Side-chain swaps in a minibinder for an EVE domain protein

The target is an EVE domain-containing protein from Candidatus Cryosericum hinesii: MATPRLGRRQLTRRAIHNEEAAAFLSGLPASPESCSQSDFTCASLTNTSSRRYENMLTWIFQGNPNLFHIDEYLSSRQHQQIVWAIRQKHFIKDITIGDEVYIWRANGHNPGTGGIVAKGTITSAPEDMLDDAPDLWMQPEVPLSMPRVRISLDEVRLTEEQGMIARVELLHDPNVNSMLILRFALLTNYKLDVKHAEYIGELWDKRRR

The starting binder has 79 residues: DEAVEELTKALLQGLEEGKPMEALRRFAKAIGKDDTPEFKKFFEATKDADMDTQFKGFLEQLKKVDPEISEKMKDFLGL

Modelled complex:
Amino acid sequence: MATPRLGRRQLTRRAIHNEEAAAFLSGLPASPESCSQSDFTCASLTNTSSRRYENMLTWIFQGNPNLFHIDEYLSSRQHQQIVWAIRQKHFIKDITIGDEVYIWRANGHNPGTGGIVAKGTITSAPEDMLDDAPDLWMQPEVPLSMPRVRISLDEVRLTEEQGMIARVELLHDPNVNSMLILRFALLTNYKLDVKHAEYIGELWDKRRR
Amino acid sequence: DEAVEELTKALLQGLEEGKPMEALRRFAKAIGKDDTPEFKKFFEATKDADMDTQFKGFLEQLKKVDPEISEKMKDFLGL
Repeated sequence: MATPRLGRRQLTRRAIHNEEAAAFLSGLPASPESCSQSDFTCASLTNTSSRRYENMLTWIFQGNPNLFHIDEYLSSRQHQQIVWAIRQKHFIKDITIGDEVYIWRANGHNPGTGGIVAKGTITSAPEDMLDDAPDLWMQPEVPLSMPRVRISLDEVRLTEEQGMIARVELLHDPNVNSMLILRFALLTNYKLDVKHAEYIGELWDKRRR
Repeated sequence: DEAVEELTKALLQGLEEGKPMEALRRFAKAIGKDDTPEFKKFFEATKDADMDTQFKGFLEQLKKVDPEISEKMKDFLGL
């Protein structure tokens, strides 16, 4: 008959706990937008007003160059808006405006060319939208409204000379070689844990052009 | 089906922990199919394969053994 919800609740709690462990280290419960509420927690946040929000999540969104002209899309839209599908629906409630996102280009037919090629900031909640570049898909597609987010595209680095972070480099770096996208590349949306996100941020910033 | 979604989330957690074969075996057991010839041969044949190969092959066997659960898993994963 009906399975006790306690068992399902424990499985859900473990799955949620694993994803929250990936975003763990924001030990503070308070959201920055409630600072005007005069809580003593907000006082500590105002002392570090230049700091990033502690509840910010970092994402990797993957594009496949065999299916989509990702390089043209990104290079033509630097400092503008892009749109990305949210295909892992269990992330829809987690994605928040202000979250950090790295764009991952898969290898496609060209081994060794994949990696992190852009950085942006989430500027919308997930909502049903059309694709904003239907002419850049390799195959004709009927327009499909599905959950997507808007991203302010901050930086584009399509080559190692431009400062991309190559997949092959990450594979050999013990600080991040456990990232799921390196071993399981079938998804579009990946959540980075806090330690991986901080390390990727350091690598990205060191290559700034 | 929410039961398949919960099993698929548990599978993804196992992949994140670096334990793909254990996670795939748990999924097969939870749907009552771990003793089928399809899965027994699959697990032995792919035990040393990479995670993408293990998952794709698992999905192929799942399609043969229980096509309804296979479609629900693919729908949940956006595949």

The site spans the target's Gln88 to His90 and Leu180 to Leu187, where a loop presents hydrophobic Phe184 and Leu186. The binder meets it with helices 1, 4 and 5. All structures and binding outcomes here are computed, not measured. Each candidate is compared with the parent sequence, the best design so far. Swaps are always in the binder, and the residues they touch are the target's.

Candidate 1. We change leucine 15 to proline, aspartate 52 to glutamate, phenylalanine 55 to tyrosine and leucine 77 to phenylalanine. Leu15, Asp52 and Phe55 surround Phe184, while Leu77's backbone hydrogen-bonds to Gln88. The set is predicted to impair binding severely, and no reliable pose emerges. Proline may disrupt helix 1, but we cannot separate the swaps.

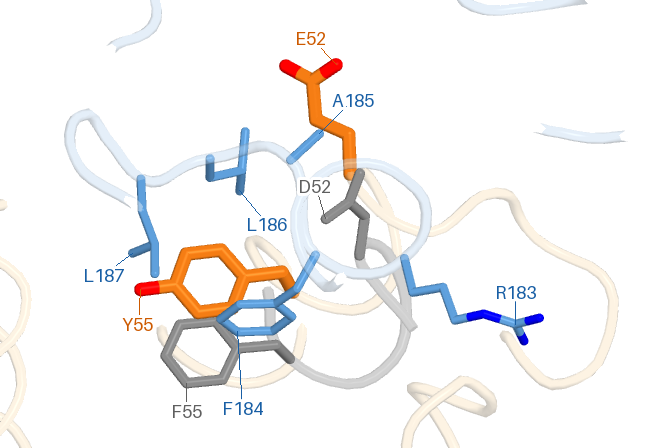
Aspartate 52 to glutamate and phenylalanine 55 to tyrosine near target Phe184 and Leu186, with old side chains gray, new ones orange and target residues blue. Here and below, any dashes link polar atoms that lie close in one sampled model; a bond that most other predictions lack is treated as absent in the text.

Candidate 2. Next comes leucine 77 to glutamine alone, at the helix 5 position bonded to Gln88. It is predicted to impair binding greatly, leaving the binder's placement uncertain. Glutamine offers the same backbone, so leucine's hydrophobic side chain probably helps hold this region in position.

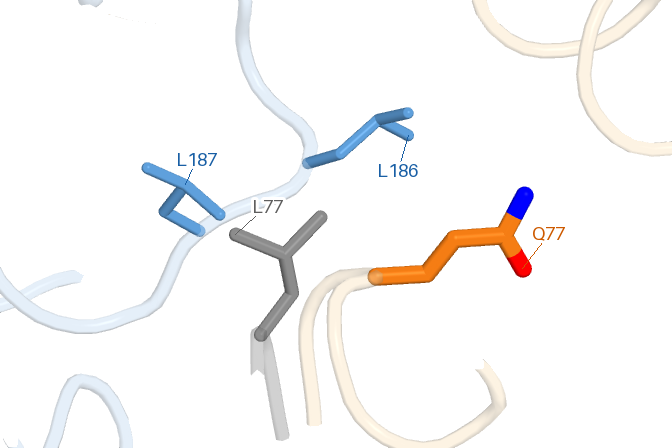
Leucine 77 to glutamine near target Leu186 and Leu187.

Candidate 3. Here we change glutamate 2 to lysine, glutamate 17 to tyrosine, methionine 51 to aspartate and aspartate 52 to phenylalanine. The glutamates make no steady contact; Met51 lies against Arg183 and Phe184, and Asp52 hydrogen-bonds to Ala185's backbone. Together they are predicted to impair binding sharply. No dependable complex appears, possibly because Phe52's side chain cannot make that bond and Asp51 puts charge beside a hydrophobic ring.

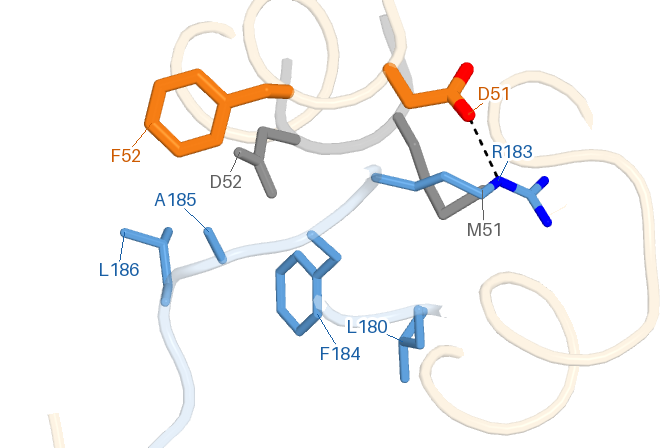
Methionine 51 to aspartate and aspartate 52 to phenylalanine near target Arg183, Phe184 and Ala185.

Candidate 4. Alanine 3 to phenylalanine enlarges a helix 1 residue with no steady target contact. Predicted binding is essentially unchanged. The pose shifts, but the ring finds no lasting partner.

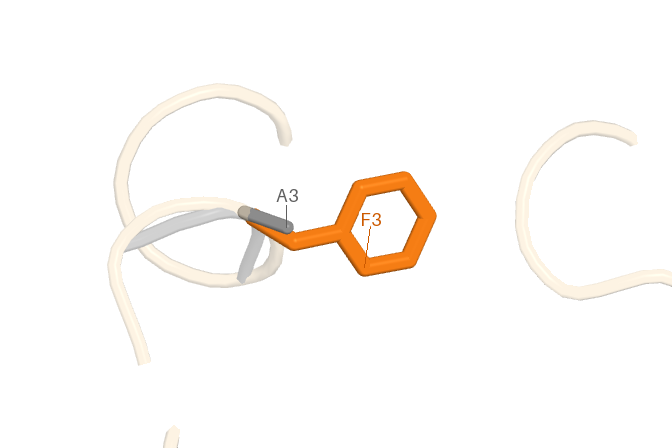
Alanine 3 to phenylalanine, with no target residue close enough to draw.

Candidate 5. We combine glutamate 2 to leucine, alanine 3 to serine, glutamate 16 to valine and phenylalanine 76 to lysine. Of these, only Glu16 and Phe76 engage the target, at Leu180 and His90 respectively. The combination is predicted to impair binding heavily. Val16 only grazes Leu180, and Lys76 merely brushes Lys89 and His90, suggesting that lost packing contributes.

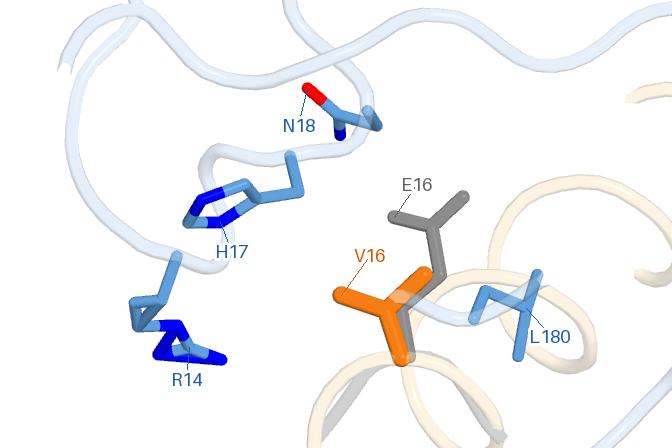
Glutamate 16 to valine near target Arg14, His17, Asn18 and Leu180.

Candidate 6. Now we change aspartate 52 to methionine, phenylalanine 55 to leucine, lysine 56 to isoleucine and aspartate 75 to tyrosine. The first three cover Phe184 through Leu186; Asp75 skims Lys89. These swaps are predicted to impair binding greatly. Tyr75 rests on Lys89 and Leu55 keeps Phe184, but Met52 and Ile56 now meet the target's Leu6, and the binder's Glu16 approaches like-charged Asp193. The new contacts apparently cannot replace the grip on Ala185 and Leu186.

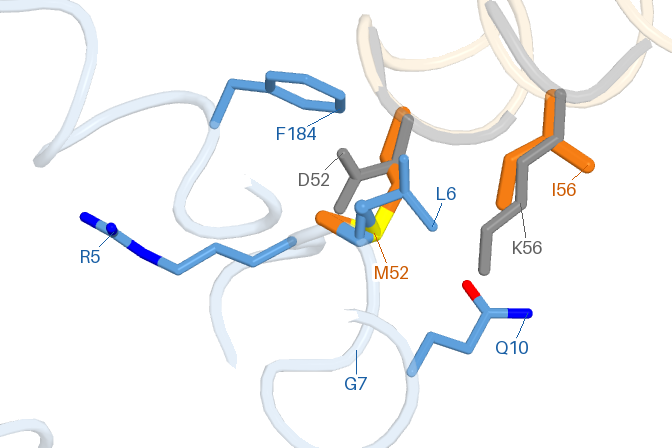
Aspartate 52 to methionine and lysine 56 to isoleucine near target Leu6 and Phe184.

Candidate 7. The swaps are leucine 12 to tyrosine, glutamine 13 to leucine, phenylalanine 55 to tryptophan and leucine 79 to methionine. Phe55 sits on Phe184 and Leu186, Leu12 lightly touches His90, Phe184 and Leu187, Leu79 grazes Leu186, and Gln13 has no steady partner. The set is predicted to impair binding severely, with no trustworthy pose. Larger side chains at 12 and 55 may crowd the interface.

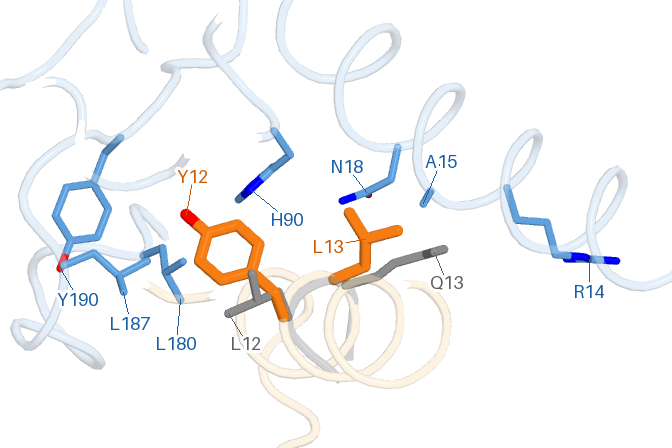
Leucine 12 to tyrosine and glutamine 13 to leucine near target His90, Leu180 and Leu187.

Candidate 8. We try glutamate 2 to aspartate, glutamine 13 to tryptophan, phenylalanine 76 to glycine and leucine 77 to tyrosine. Only the latter pair hold the target, through His90 and Gln88. This candidate is predicted to impair binding sharply and yields no convincing complex. Glycine removes the ring that met His90 and may loosen helix 5.

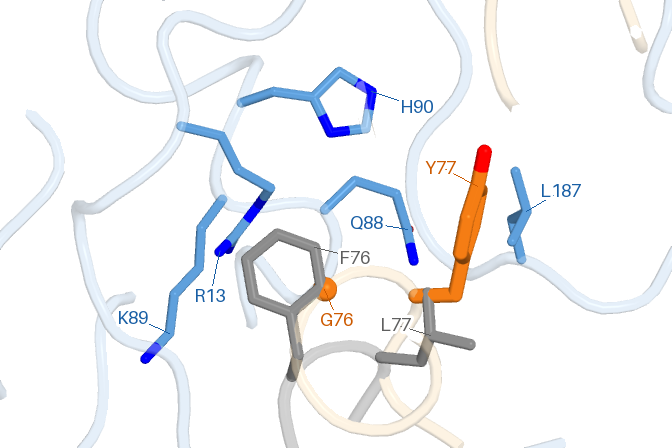
Phenylalanine 76 to glycine and leucine 77 to tyrosine near target Gln88, Lys89 and His90.

Candidate 9. Arginine 26 to glutamine removes a charge from helix 2, where Arg26 makes no steady contact. Binding is predicted to stay about level. Gln26 also stays clear of the target, so this charge seems dispensable.

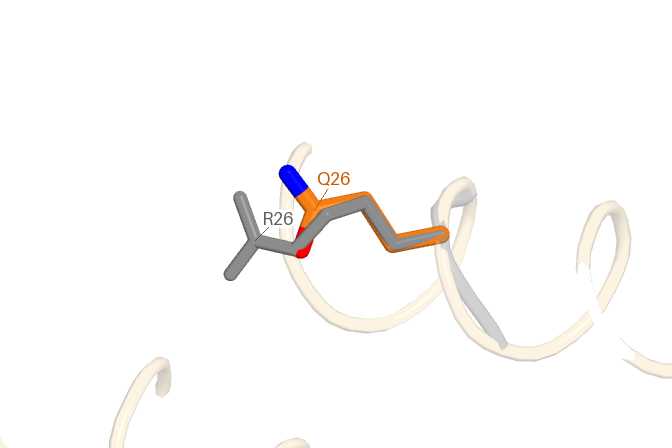
Arginine 26 to glutamine, with no target residue within drawing range.

Candidate 10. Methionine 51 to tyrosine alters the helix 4 residue lying against Arg183 and Phe184. The swap is predicted to impair binding. Tyrosine keeps both partners in a shifted pose, so contacts alone don't explain the loss; flexible, nonpolar methionine may simply fit better.

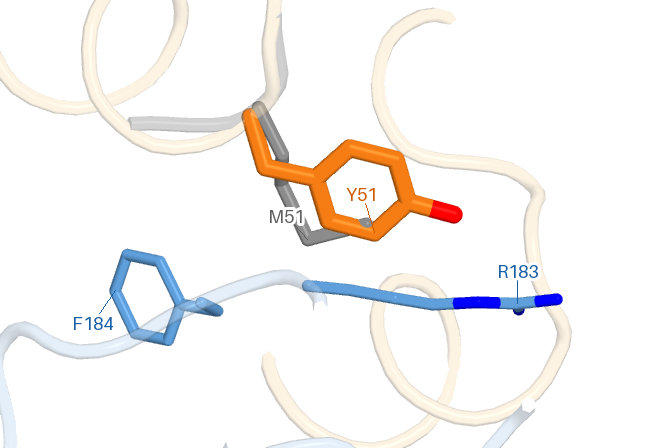
Methionine 51 to tyrosine beside target Arg183 and Phe184.

Candidate 11. We change alanine 3 to phenylalanine, glutamine 13 to histidine, glutamate 17 to glutamine and aspartate 52 to asparagine. Only Asp52 has steady partners, Phe184 and Ala185. We see little change in predicted binding. Asn52 keeps the Ala185 bond but loses Phe184, while helix 1 gains contacts between the target's Ala21 and Pro29. Gains and losses may cancel.

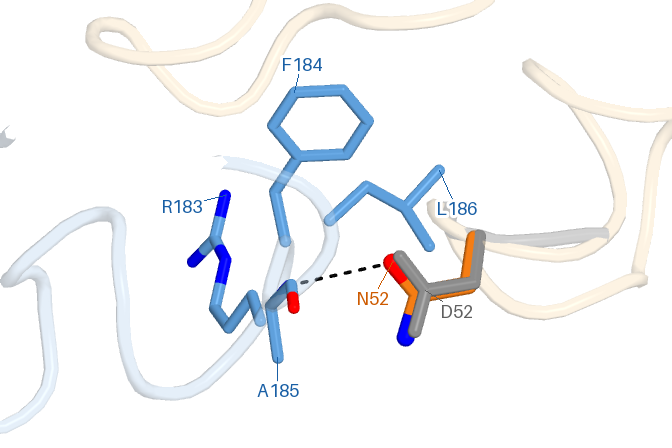
Aspartate 52 to asparagine near target Phe184, Ala185 and Leu186.

Candidate 12. This combines alanine 3 to valine, leucine 12 to phenylalanine, phenylalanine 55 to leucine and lysine 56 to asparagine. Ala3 is free and Leu12 makes glancing contacts, whereas Phe55 and Lys56 both press on Leu186. Together they are predicted to impair binding greatly. Phe12 reaches Gln88, His90 and Leu187, but the binder's Phe76 loses His90. Leu55 gives up Leu186 and Asn56 scarcely reaches it, which probably contributes.

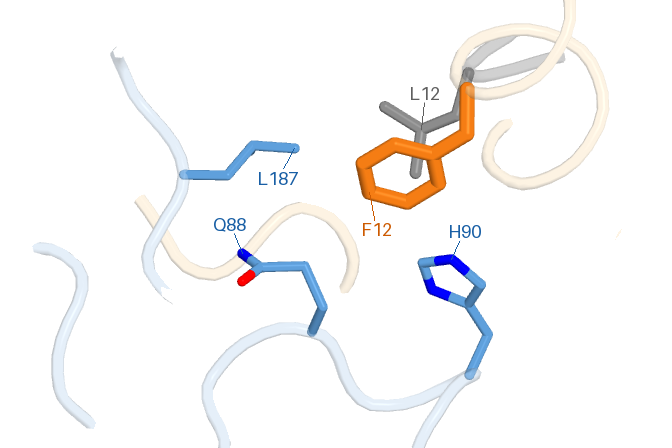
Leucine 12 to phenylalanine near target Gln88, His90 and Leu187.

Candidate 13. Phenylalanine 55 to threonine shrinks the side chain bridging Phe184 and Leu186. This is predicted to impair binding. Thr55 retains only Phe184, and the binder's Leu12 replaces Phe76 against His90. Like leucine, threonine seems too small to span the loop.

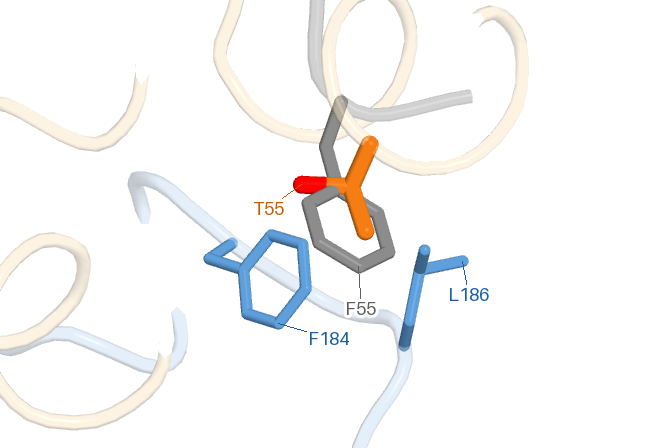
Phenylalanine 55 to threonine beside target Phe184 and Leu186.

Candidate 14. We change glutamine 13 to histidine, glutamate 16 to alanine, phenylalanine 43 to tyrosine and aspartate 52 to asparagine. Glu16 touches Leu180, Asp52 touches Phe184 and Ala185, and the others lack steady contacts. The group is predicted to impair binding. Asn52 keeps Ala185 and meets Leu186, but Ala16 hardly reaches Leu180. Since candidate 11 tolerates His13 and Asn52, suspicion falls on Ala16 or Tyr43.

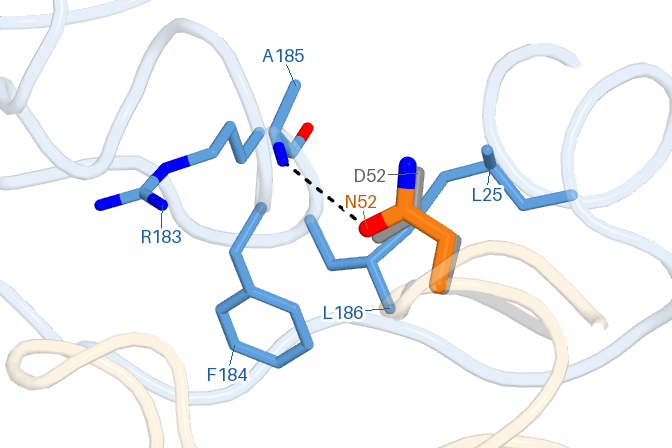
Aspartate 52 to asparagine near target Arg183, Ala185 and Leu186.

Candidate 15. Glutamate 16 to methionine puts an uncharged chain where glutamate lies against Leu180. On its own, it is predicted to impair binding. Met16 still meets Leu180, so the contacts offer no explanation, though glutamate's charge may matter alongside its length.

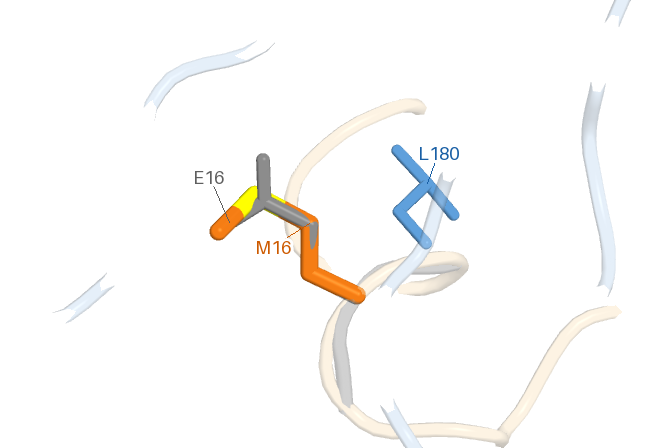
Glutamate 16 to methionine beside target Leu180.

Candidate 16. The swaps are lysine 9 to valine, leucine 15 to phenylalanine, lysine 41 to alanine and isoleucine 69 to threonine. Only Leu15 has a steady contact, with Phe184. The set is predicted to improve binding and becomes the parent sequence. Val9 now rests on His90, Phe15 meets Phe184, and the binder's Asp52 adds Leu186. Extra nonpolar and aromatic packing is a plausible cause, although no swap is isolated.

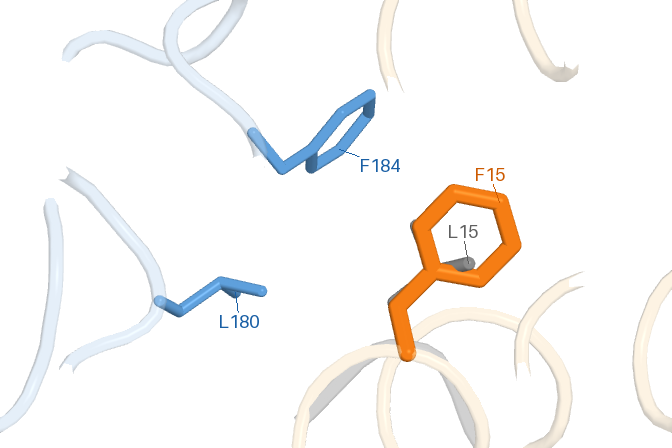
Leucine 15 to phenylalanine near target Leu180 and Phe184.

Candidate 17. Leucine 77 to isoleucine moves a side-chain branch at the residue whose backbone bonds to Gln88. Even this is predicted to impair binding. The bond survives in a shifted pose, suggesting that leucine's shape matters as well as its hydrophobicity.

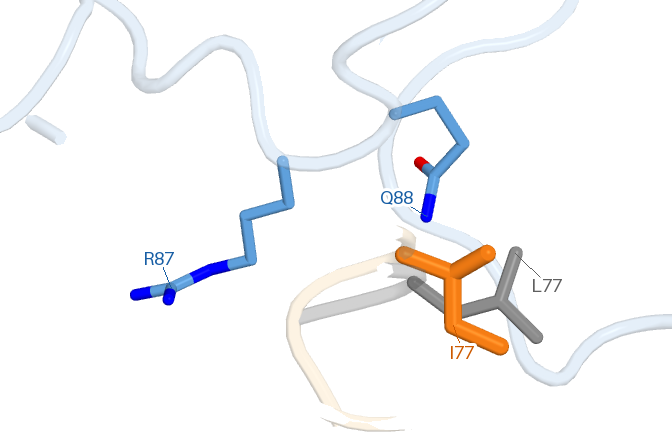
Leucine 77 to isoleucine near target Arg87 and Gln88.

Candidate 18. Glycine 78 to glutamine adds a side chain just after helix 5, where glycine only brushes Gln10 and Arg87. It is predicted to improve binding, and we keep it. Gln78 lies along Arg87 and hydrogen-bonds to its backbone, probably anchoring the binder's tail.

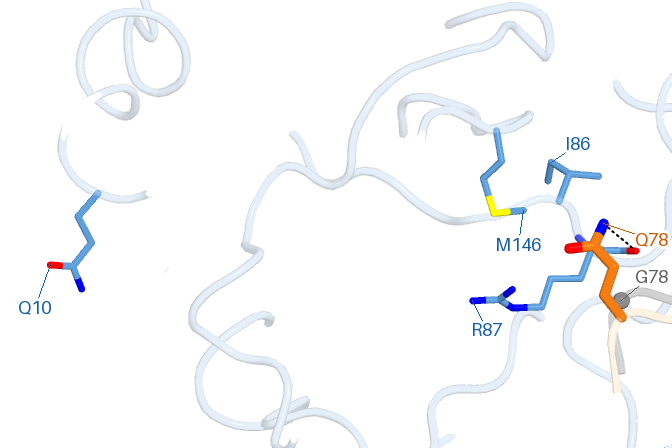
Glycine 78 to glutamine near target Gln10, Ile86, Arg87 and Met146.

The best design overall carries the swaps of candidates 16 and 18: DEAVEELTVALLQGFEEGKPMEALRRFAKAIGKDDTPEFKAFFEATKDADMDTQFKGFLEQLKKVDPETSEKMKDFLQL

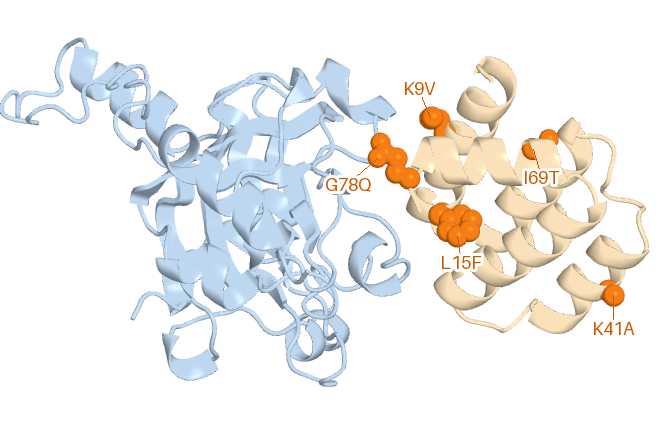
The final complex, target pale blue and binder pale orange, with side chains that differ from the start as orange spheres.

What does this target want? The predictions favor enclosing its Phe184 with the binder's Phe15, Met51 and Phe55, with Phe55 and Lys56 also covering Leu186. Position 52 appears to suit a short polar side chain that hydrogen-bonds to Ala185's backbone. On helix 1, they favor Val9 against His90, Leu12 against Leu187 and Glu16 against Leu180, though Val9 and Phe15 are supported only as part of a group. At the tail, they favor Phe76 on His90, leucine at 77 with its backbone bonded to Gln88, and a glutamine at 78 that reaches Arg87's backbone.

They argue against shrinking Phe55, replacing Leu77 even conservatively, placing tyrosine at 51, or assuming that a more hydrophobic residue at 16 will help. New contacts that come at the expense of Leu186 bring no predicted gain in binding.